A phenylalanine side chain, offered by a helix rich in glutamates, is the landmark of this site on shikimate kinase from Staphylococcus haemolyticus. The binder is a helical miniprotein of 72 residues. All structures and outcomes are computed rather than measured, with changes in binding reflecting how favorably each variant's modelled interface is judged.

Target sequence: MLLNKKNSPIILIGFMGTGKSTIGEYLSLEKQLSFIDLDVYIEIKENKTIPEIFEEVGEIGFRKIEYNYLTECTKKYDVIATGGGVIEYTESLNYLKQYKYIFWLDCDIDVIFKRVTNDKHRPNAIDKSKKQLNNLYLSRISRYNEIAFMKVNSDKTIREIYNEIINYLTCG

Starting binder sequence: MSEQAREFREVLSEFFRKFGDDALDIILVFLRRSGFDPDHAFEKIDELSDDDFDDFLEDFEDFLDDFFELFR

Modelled complex:
Amino acid sequence: MLLNKKNSPIILIGFMGTGKSTIGEYLSLEKQLSFIDLDVYIEIKENKTIPEIFEEVGEIGFRKIEYNYLTECTKKYDVIATGGGVIEYTESLNYLKQYKYIFWLDCDIDVIFKRVTNDKHRPNAIDKSKKQLNNLYLSRISRYNEIAFMKVNSDKTIREIYNEIINYLTCG
Amino acid sequence: MSEQAREFREVLSEFFRKFGDDALDIILVFLRRSGFDPDHAFEKIDELSDDDFDDFLEDFEDFLDDFFELFR
């Protein structure tokens, strides 16, 4: 199974809607591992919501705060779910390279938007929003790929994703 | 903090409760498509006329509705 929890945190990266926190919580329950969602940790430690932090310091300031708490979480927890934009800050991207078990949860942007087929209002607005999210996704995939130990397709059940992660941890 | 910036932040807070981890990225997408620099967005929001702010907030809520339709 896991050989040494303190030396090998499981770090979940990936775009929005891929289930990072859900899988992190599932891993925590099934393997009795400590889990933190980085955004939750930031809000607790700052005693502020992320909108309040963003208003005060802007995007670059938030990424610096995110980096600092990322370095704390990777030393304190067995499983860390990160925000989709954690790789936008070069220091965070480079910091993550020291860790092995970085799992990139990924699925097709169209799978994320699957419920769009039932949308009967504002089809043009939805198309624009999908295009803009797809552009953001595409701008990030090379960086997820650069640091990931394994890419895991998240268009399947939580248990299937869990089983795949556990298999990589025991085979690798 | 102006009334407009506070009102925008209240809408953001409700959105963060629903989207959690990824809410900031969605907000950044909206701000950039609306022509705002994310590092100066609240300053620019405070500079809007009442009518322009009402339009901005309505566009933001419409943008959020698109995402609520896309996610459960």
């Amino acid at each position: 199974m896991l050989l040494n929890k303190k030396n090998s945190p499981i770090i979940l990266i990936g775009f929005m809607g891929t289930g990072k926190s859900t899988i992190g919580e599932y891993l925590s329950l099934e393997k009795q591992l400590s889990f933190i969602d980085l955004d939750v940790y930031i809000e607790i430690k700052e005693n502020k919501t992320i909108p309040e932090i963003f208003e005060e310091v802007g995007e670059i300031g938030f990424r610096k705060i995110e980096y600092n708490y990322l370095t704390e979480c990777t030393k304190k927890y067995d499983v860390i779910a990160t925000g989709g934009g954690v790789i936008e800050y070069t220091e965070s991207l480079n910091y993550l390279k020291q860790y092995k078990y970085i799992f990139w949860l990924d699925c097709d942007i169209d799978v994320i938007f699957k419920r769009v087929t039932n949308d009967k209002h504002r089809p043009n607005a939805i198309d624009k929003s999908k295009k803009q999210l797809n552009n953001l996704y595409l701008s990030r995939i090379s960086r997820y790929n650069e640091i990931a130990f394994m890419k895991v397709n998240s268009d399947k059940t939580i248990r299937e994703i869990y089983n795949e992660i556990i298999n990589y941890l025991t085979c690798g | 903090m102006s009334e407009q910036a506070r009102e925008f932040r209240e809408v953001l807070s409700e959105f963060f409760r629903k989207f959690g981890d990824d809410a900031l990225d969605i907000i950044l997408v909206f701000l950039r498509r609306s022509g705002f620099d994310p590092d100066h967005a609240f300053e620019k929001i405070d500079e809007l006329s009442d009518d322009d702010f009402d339009d901005f907030l309505e566009d933001f809520e419409d943008f959020l509705d698109d995402f609520f339709e896309l996610f459960r």

Each step alters the baseline, the best binder so far.

## Step 1: positions 25 and 71

Carrying Asp25 to Phe and Phe71 to Ile, the binder is predicted to bind more weakly than the baseline. Asp25, on its second helix, forms salt bridges with target Arg63 and Arg140, while Phe71 rests on target Ile112. The variant cannot be placed reliably. Losing the carboxylate is a plausible cause, though neither substitution is tested alone.

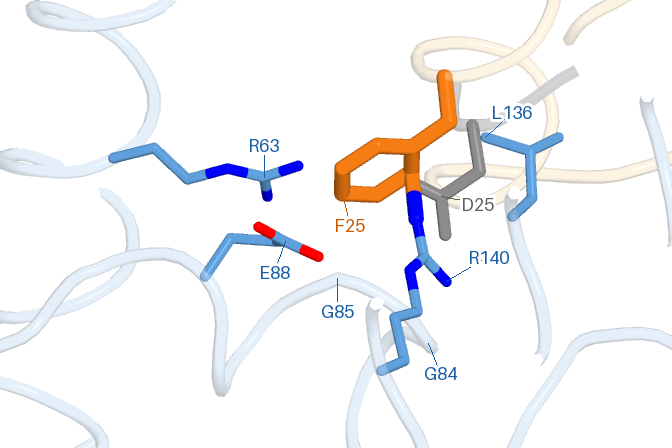
Asp25 to Phe near target Arg63 and Arg140, with the old side chain gray, the new one orange and target residues blue. Dashes in these pictures mark polar contacts in a single prediction; the text counts only contacts that most of the models share.

## Step 2: positions 21, 22, 24 and 69

What Asp21 to Lys, Asp22 to Ile, Leu24 to Trp and Glu69 to Tyr do to predicted binding is weaken it. In the baseline, Asp21 hydrogen-bonds to target Ser21, Asp22 pairs with target Lys20, and Leu24 lies against target Phe54, the landmark, and Phe62. Glu69 is peripheral. No dependable complex emerges, so lost polar contacts and added bulk remain possible explanations.

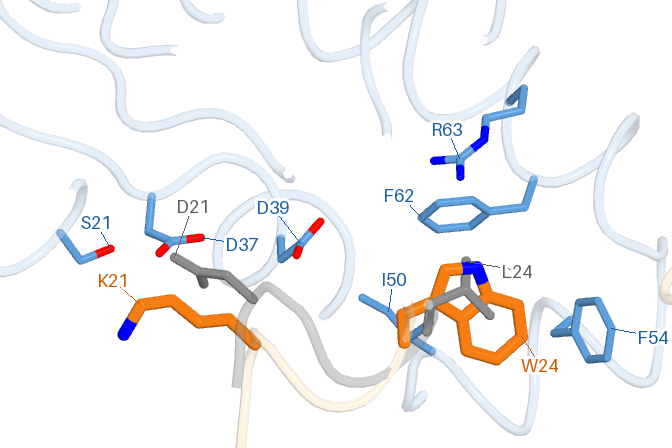
Asp21 to Lys and Leu24 to Trp, with target Ser21, Asp37, Asp39, Phe54 and Phe62.

## Step 3: positions 31 and 72

For Leu31 to Ile and Arg72 to Leu, the prediction is that binding holds steady. Ile31 meets target Phe54 as leucine does. Leu72 removes a positive charge near target Arg115 but finds no lasting partner, and binder Leu70 loses target Phe113. The starting design remains the baseline.

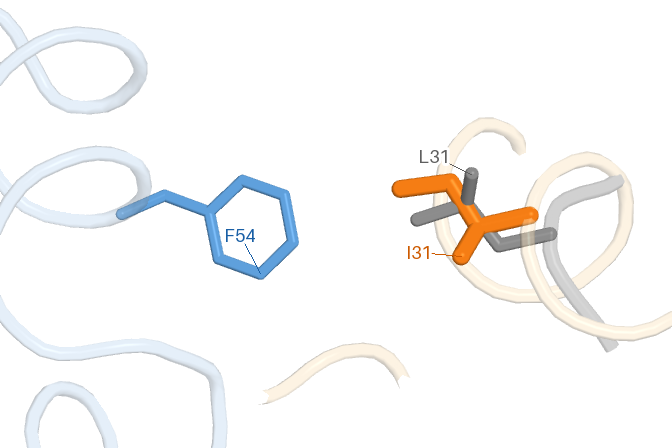
Leu31 to Ile beside target Phe54.

## Step 4: positions 16, 25, 38 and 42

With Phe16 to Tyr, Asp25 to Glu, Pro38 to Phe and Phe42 to Met, the binder is probably weaker than the baseline. Phe16 originally covers target Ile50 and Pro51, and Pro38 and Phe42 touch target Phe54. Glu25 keeps the charge but lengthens the side chain, which may fit the target's arginines poorly. The variant's placement is too uncertain to assign a cause.

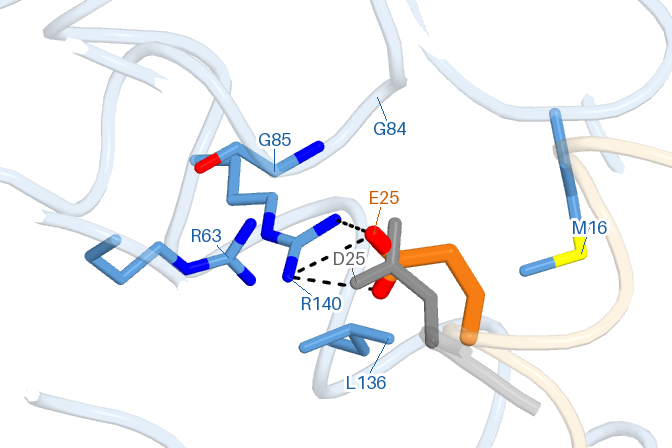
Asp25 to Glu, with target Arg63, Gly85 and Arg140.

## Step 5: positions 9 and 38

The modelled effect of Arg9 to Leu and Pro38 to Thr is to strengthen binding greatly. On the binder's first helix, Leu9 gives up a salt bridge with target Glu55 and lies across target Pro51, Glu52 and Glu55. Loop residue Thr38 trades proline's contact with target Phe54 for backbone and side-chain hydrogen bonds to target Glu59. Threonine supplies an amide hydrogen and a hydroxyl that proline lacks, which may explain part of the gain. Both substitutions enter the baseline.

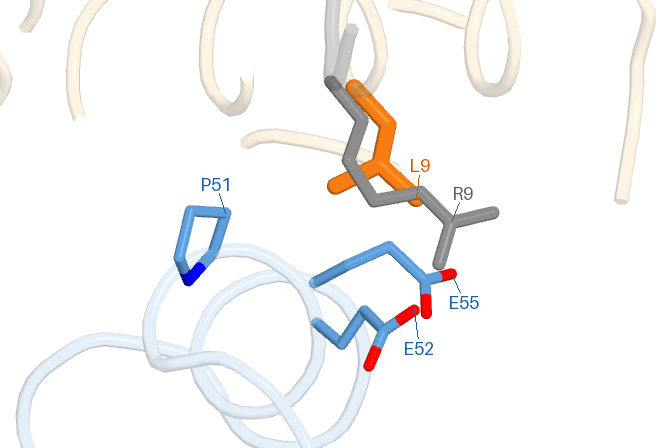
Arg9 to Leu, with target Pro51, Glu52 and Glu55.

## Step 6: positions 19 and 66

For Phe19 to Met and Asp66 to Ile, predicted binding improves. Met19 reaches target Val116, where phenylalanine has no consistent contact. On the binder's fourth helix, Ile66 retains target Ala125 and Ile126, rests against Ser129 and makes a backbone hydrogen bond with Asn118. This largely nonpolar patch plausibly suits isoleucine better than a carboxylate. Both substitutions are carried forward.

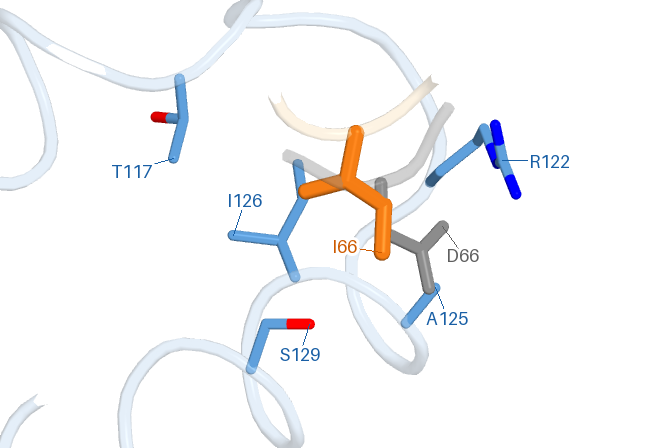
Asp66 to Ile, with target Ala125, Ile126 and Ser129.

## Step 7: positions 13, 19, 39 and 69

Carrying Ser13 to Trp, Met19 to Trp, Asp39 to Arg and Glu69 to His, the binder is expected to be far weaker than the baseline. Ser13 and Glu69 only graze the target, but Met19 contacts target Val116 and Asp39 hydrogen-bonds to the backbone of target Ile60. The variant has no reliable binding geometry. Crowding by the tryptophans or loss of that bond could contribute.

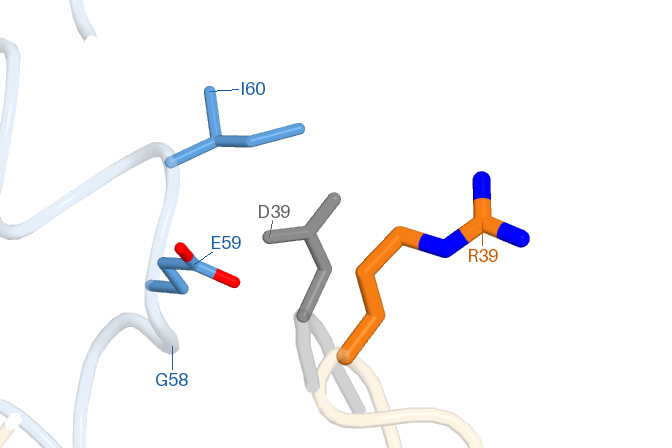
Asp39 to Arg, with target Gly58, Glu59 and Ile60.

## Step 8: positions 19, 26, 42 and 69

What Met19 to Leu, Ile26 to Ala, Phe42 to Tyr and Glu69 to Asp do to computed binding is weaken it sharply. Leu19 loses target Val116, and Ala26 scarcely reaches target Met16, which isoleucine covers. Tyr42 preserves the contacts with target Phe54 and Glu55. New salt bridges, from Asp69 to target Lys120 and binder Asp62 to target Arg122, apparently fail to offset the lost hydrophobic contact.

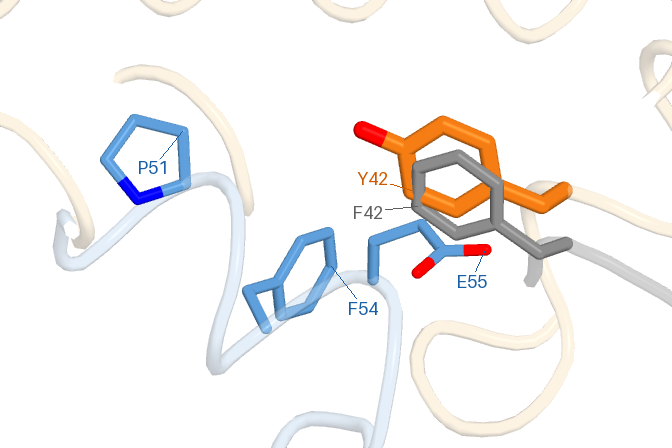
Phe42 to Tyr, with target Pro51, Phe54 and Glu55.

## Step 9: positions 42 and 67

For Phe42 to Ile and Phe67 to Tyr, predicted binding deteriorates severely. Phe42, on the third helix, lies against target Phe54 and Glu55, and Phe67 against target Thr117 and Leu133. Isoleucine removes a flat ring, and tyrosine brings a hydroxyl toward a partly nonpolar surface. Either might be costly, but the complex is too uncertain to tell.

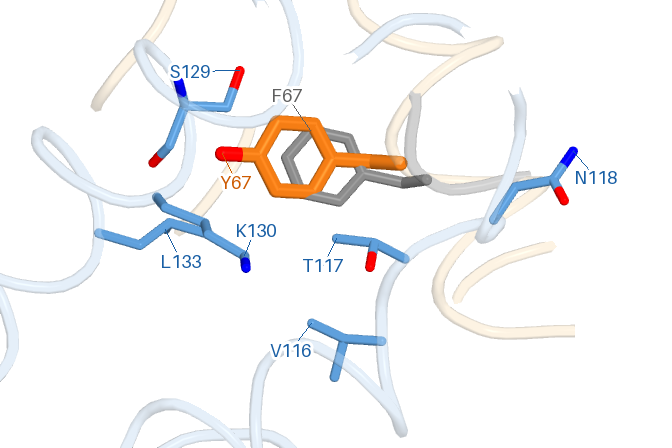
Phe67 to Tyr, laid onto the earlier design's pose, with target Val116, Thr117 and Leu133.

## Step 10: positions 62 and 67

With Asp62 to Glu and Phe67 to Thr, the binder is probably much weaker than the baseline. No trustworthy pose results. Asp62 has no persistent partner in the baseline, so suspicion falls on replacing the ring beside target Leu133 with a small polar group. Both replacements tried at position 67 add polarity, though neither is isolated.

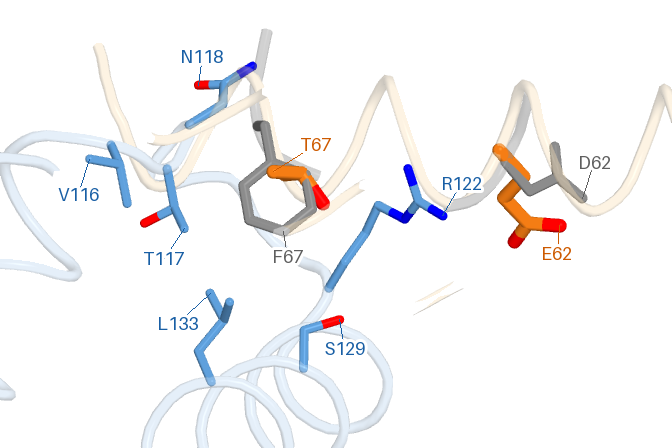
Phe67 to Thr and Asp62 to Glu, laid onto the earlier design's pose, with target Thr117, Arg122 and Leu133.

## Step 11: positions 16 and 39

The expected effect of Phe16 to Glu and Asp39 to Trp is to weaken binding greatly. Glu16 puts a charge where a ring covers target Ile50 and Pro51, and Trp39 removes the carboxylate that bonds to the backbone of target Ile60. Both look unfavorable, although the variant's new contacts cannot be established.

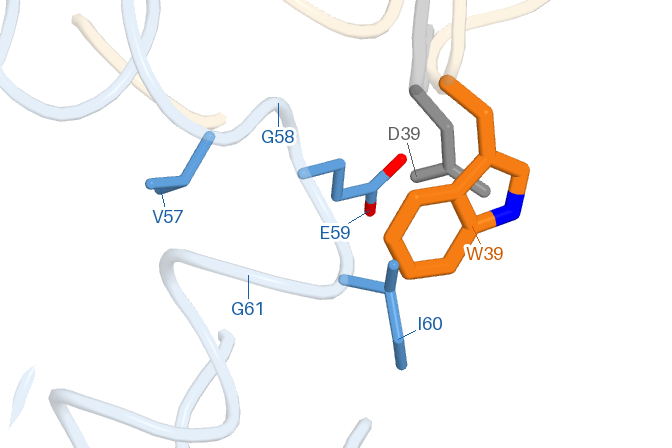
Asp39 to Trp, laid onto the earlier design's pose, with target Gly58, Glu59 and Ile60.

## Step 12: positions 29 and 39

For Val29 to Ser and Asp39 to Arg, modelled binding deteriorates markedly. Ser29 keeps valine's contact with target Gln132 and adds hydrogen bonding. Arg39 removes the like-charge pairing with target Glu59 but loses the hydrogen bond to target Ile60, and binder Thr38 loses its backbone bond to Glu59. This loop's hydrogen bonds may matter more than relief of repulsion.

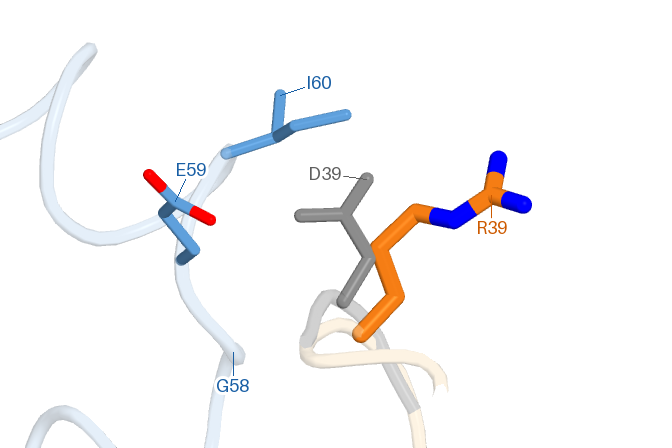
Asp39 to Arg beside target Gly58, Glu59 and Ile60.

## Step 13: positions 16 and 25

Carrying Phe16 to Val and Asp25 to Gln, the binder is predicted to be far weaker than the baseline. Val16 still touches target Pro51 but loses Ile50. Gln25 hydrogen-bonds to target Arg140 and the backbone of Gly84 and Gly85, yet cannot reproduce the salt bridges with Arg63 and Arg140. Together with the phenylalanine and glutamate variants, this suggests that position 25 needs both aspartate's charge and its length.

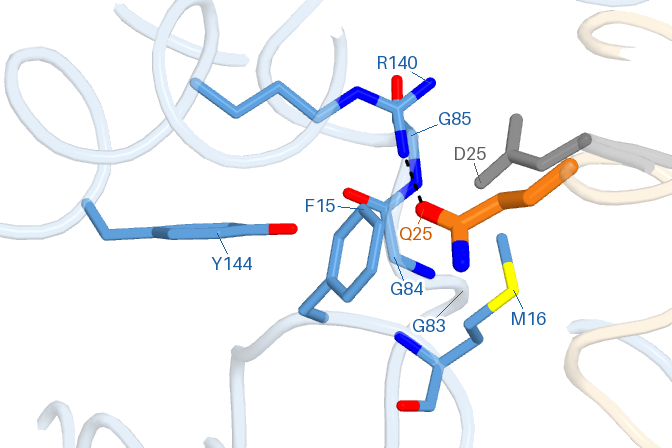
Asp25 to Gln, with target Met16, Gly84, Gly85 and Arg140.

## Step 14: positions 9, 21, 24 and 28

What Leu9 to Phe, Asp21 to Gly, Leu24 to Met and Leu28 to Trp do to predicted binding is strengthen it. Phe9 spans target Pro51, Glu52 and Glu55. Gly21 gives up a hydrogen bond to target Ser21 but removes a negative charge near target Asp37 and Asp39. Met24 keeps target Phe54 while exchanging Phe62 for Ile50, and Trp28 adds Phe62 to leucine's contacts with Phe54 and Glu59. Fuller hydrophobic coverage and reduced repulsion may both help. All four substitutions enter the baseline.

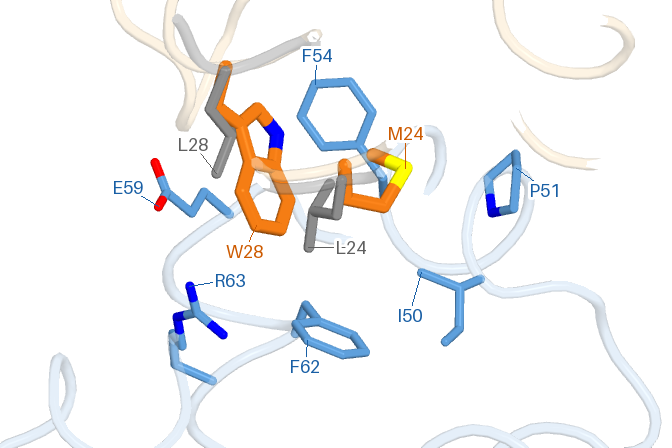
Leu28 to Trp and Leu24 to Met, with target Ile50, Phe54, Glu59 and Phe62.

## Step 15: positions 19, 28, 65 and 66

For Met19 to Leu, Trp28 to Leu, Asp65 to Glu and Ile66 to Asp, predicted binding deteriorates. Leu19 again misses target Val116, and Leu28 loses target Phe62. Glu65 gains a salt bridge with target Arg122 and Asp66 a hydrogen bond to target Ser129, but backbone bonds to target Asn118 and His121 disappear. The new polar contacts seem insufficient compensation.

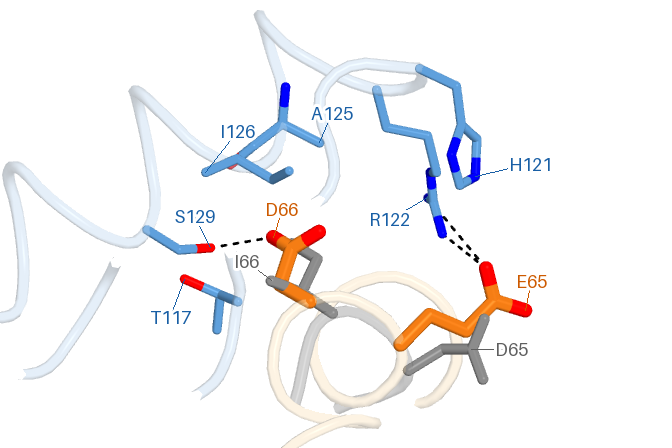
Ile66 to Asp and Asp65 to Glu, with target His121, Arg122, Ala125 and Ser129.

## The final design

The best design is that of step 14, which retains the substitutions of steps 5 and 6 except that Phe supersedes Leu9. Its interface is modelled with confidence, and it is predicted to bind far better than the starting design.

Final binder sequence: MSEQAREFFEVLSEFFRKMGGDAMDIIWVFLRRSGFDTDHAFEKIDELSDDDFDDFLEDFEDFLDIFFELFR

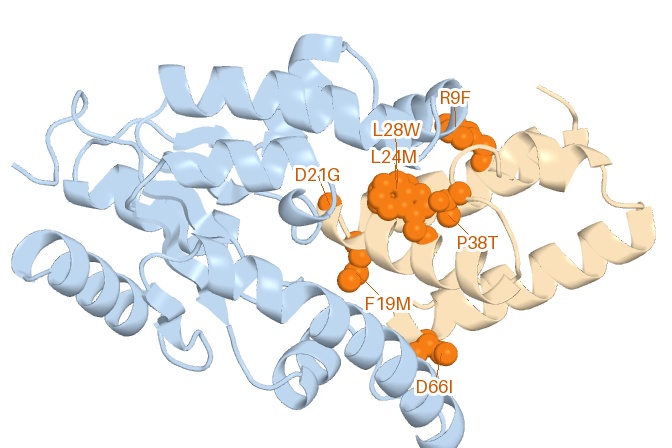
The final complex, with the target pale blue, the binder pale orange and side chains that differ from the start as orange spheres.

## What the target favors

Because substitutions come in groups, individual preferences are inferences. The predictions favor broad hydrophobic coverage of target Ile50, Pro51, Phe54 and Phe62, supplied by binder Phe9, Leu12, Phe16, Met24, Trp28, Leu31 and Phe42, with isoleucine tolerated at 31. Binder Met19, Ile66 and Phe67 cover a second patch around target Val116, Ala125 and Leu133, and binder Ile26 covers target Met16.

The favored polar anchors are binder Asp25, paired with target Arg63 and Arg140, and binder Thr38 and Asp39, hydrogen-bonded to target Glu59 and Ile60. Glycine at binder position 21 avoids the target's neighboring aspartates.

The predictions argue against replacing binder Asp25, Asp39 or the rings at 16, 42 and 67, against leucine or tryptophan at 19, and against trading hydrophobic contact for peripheral salt bridges.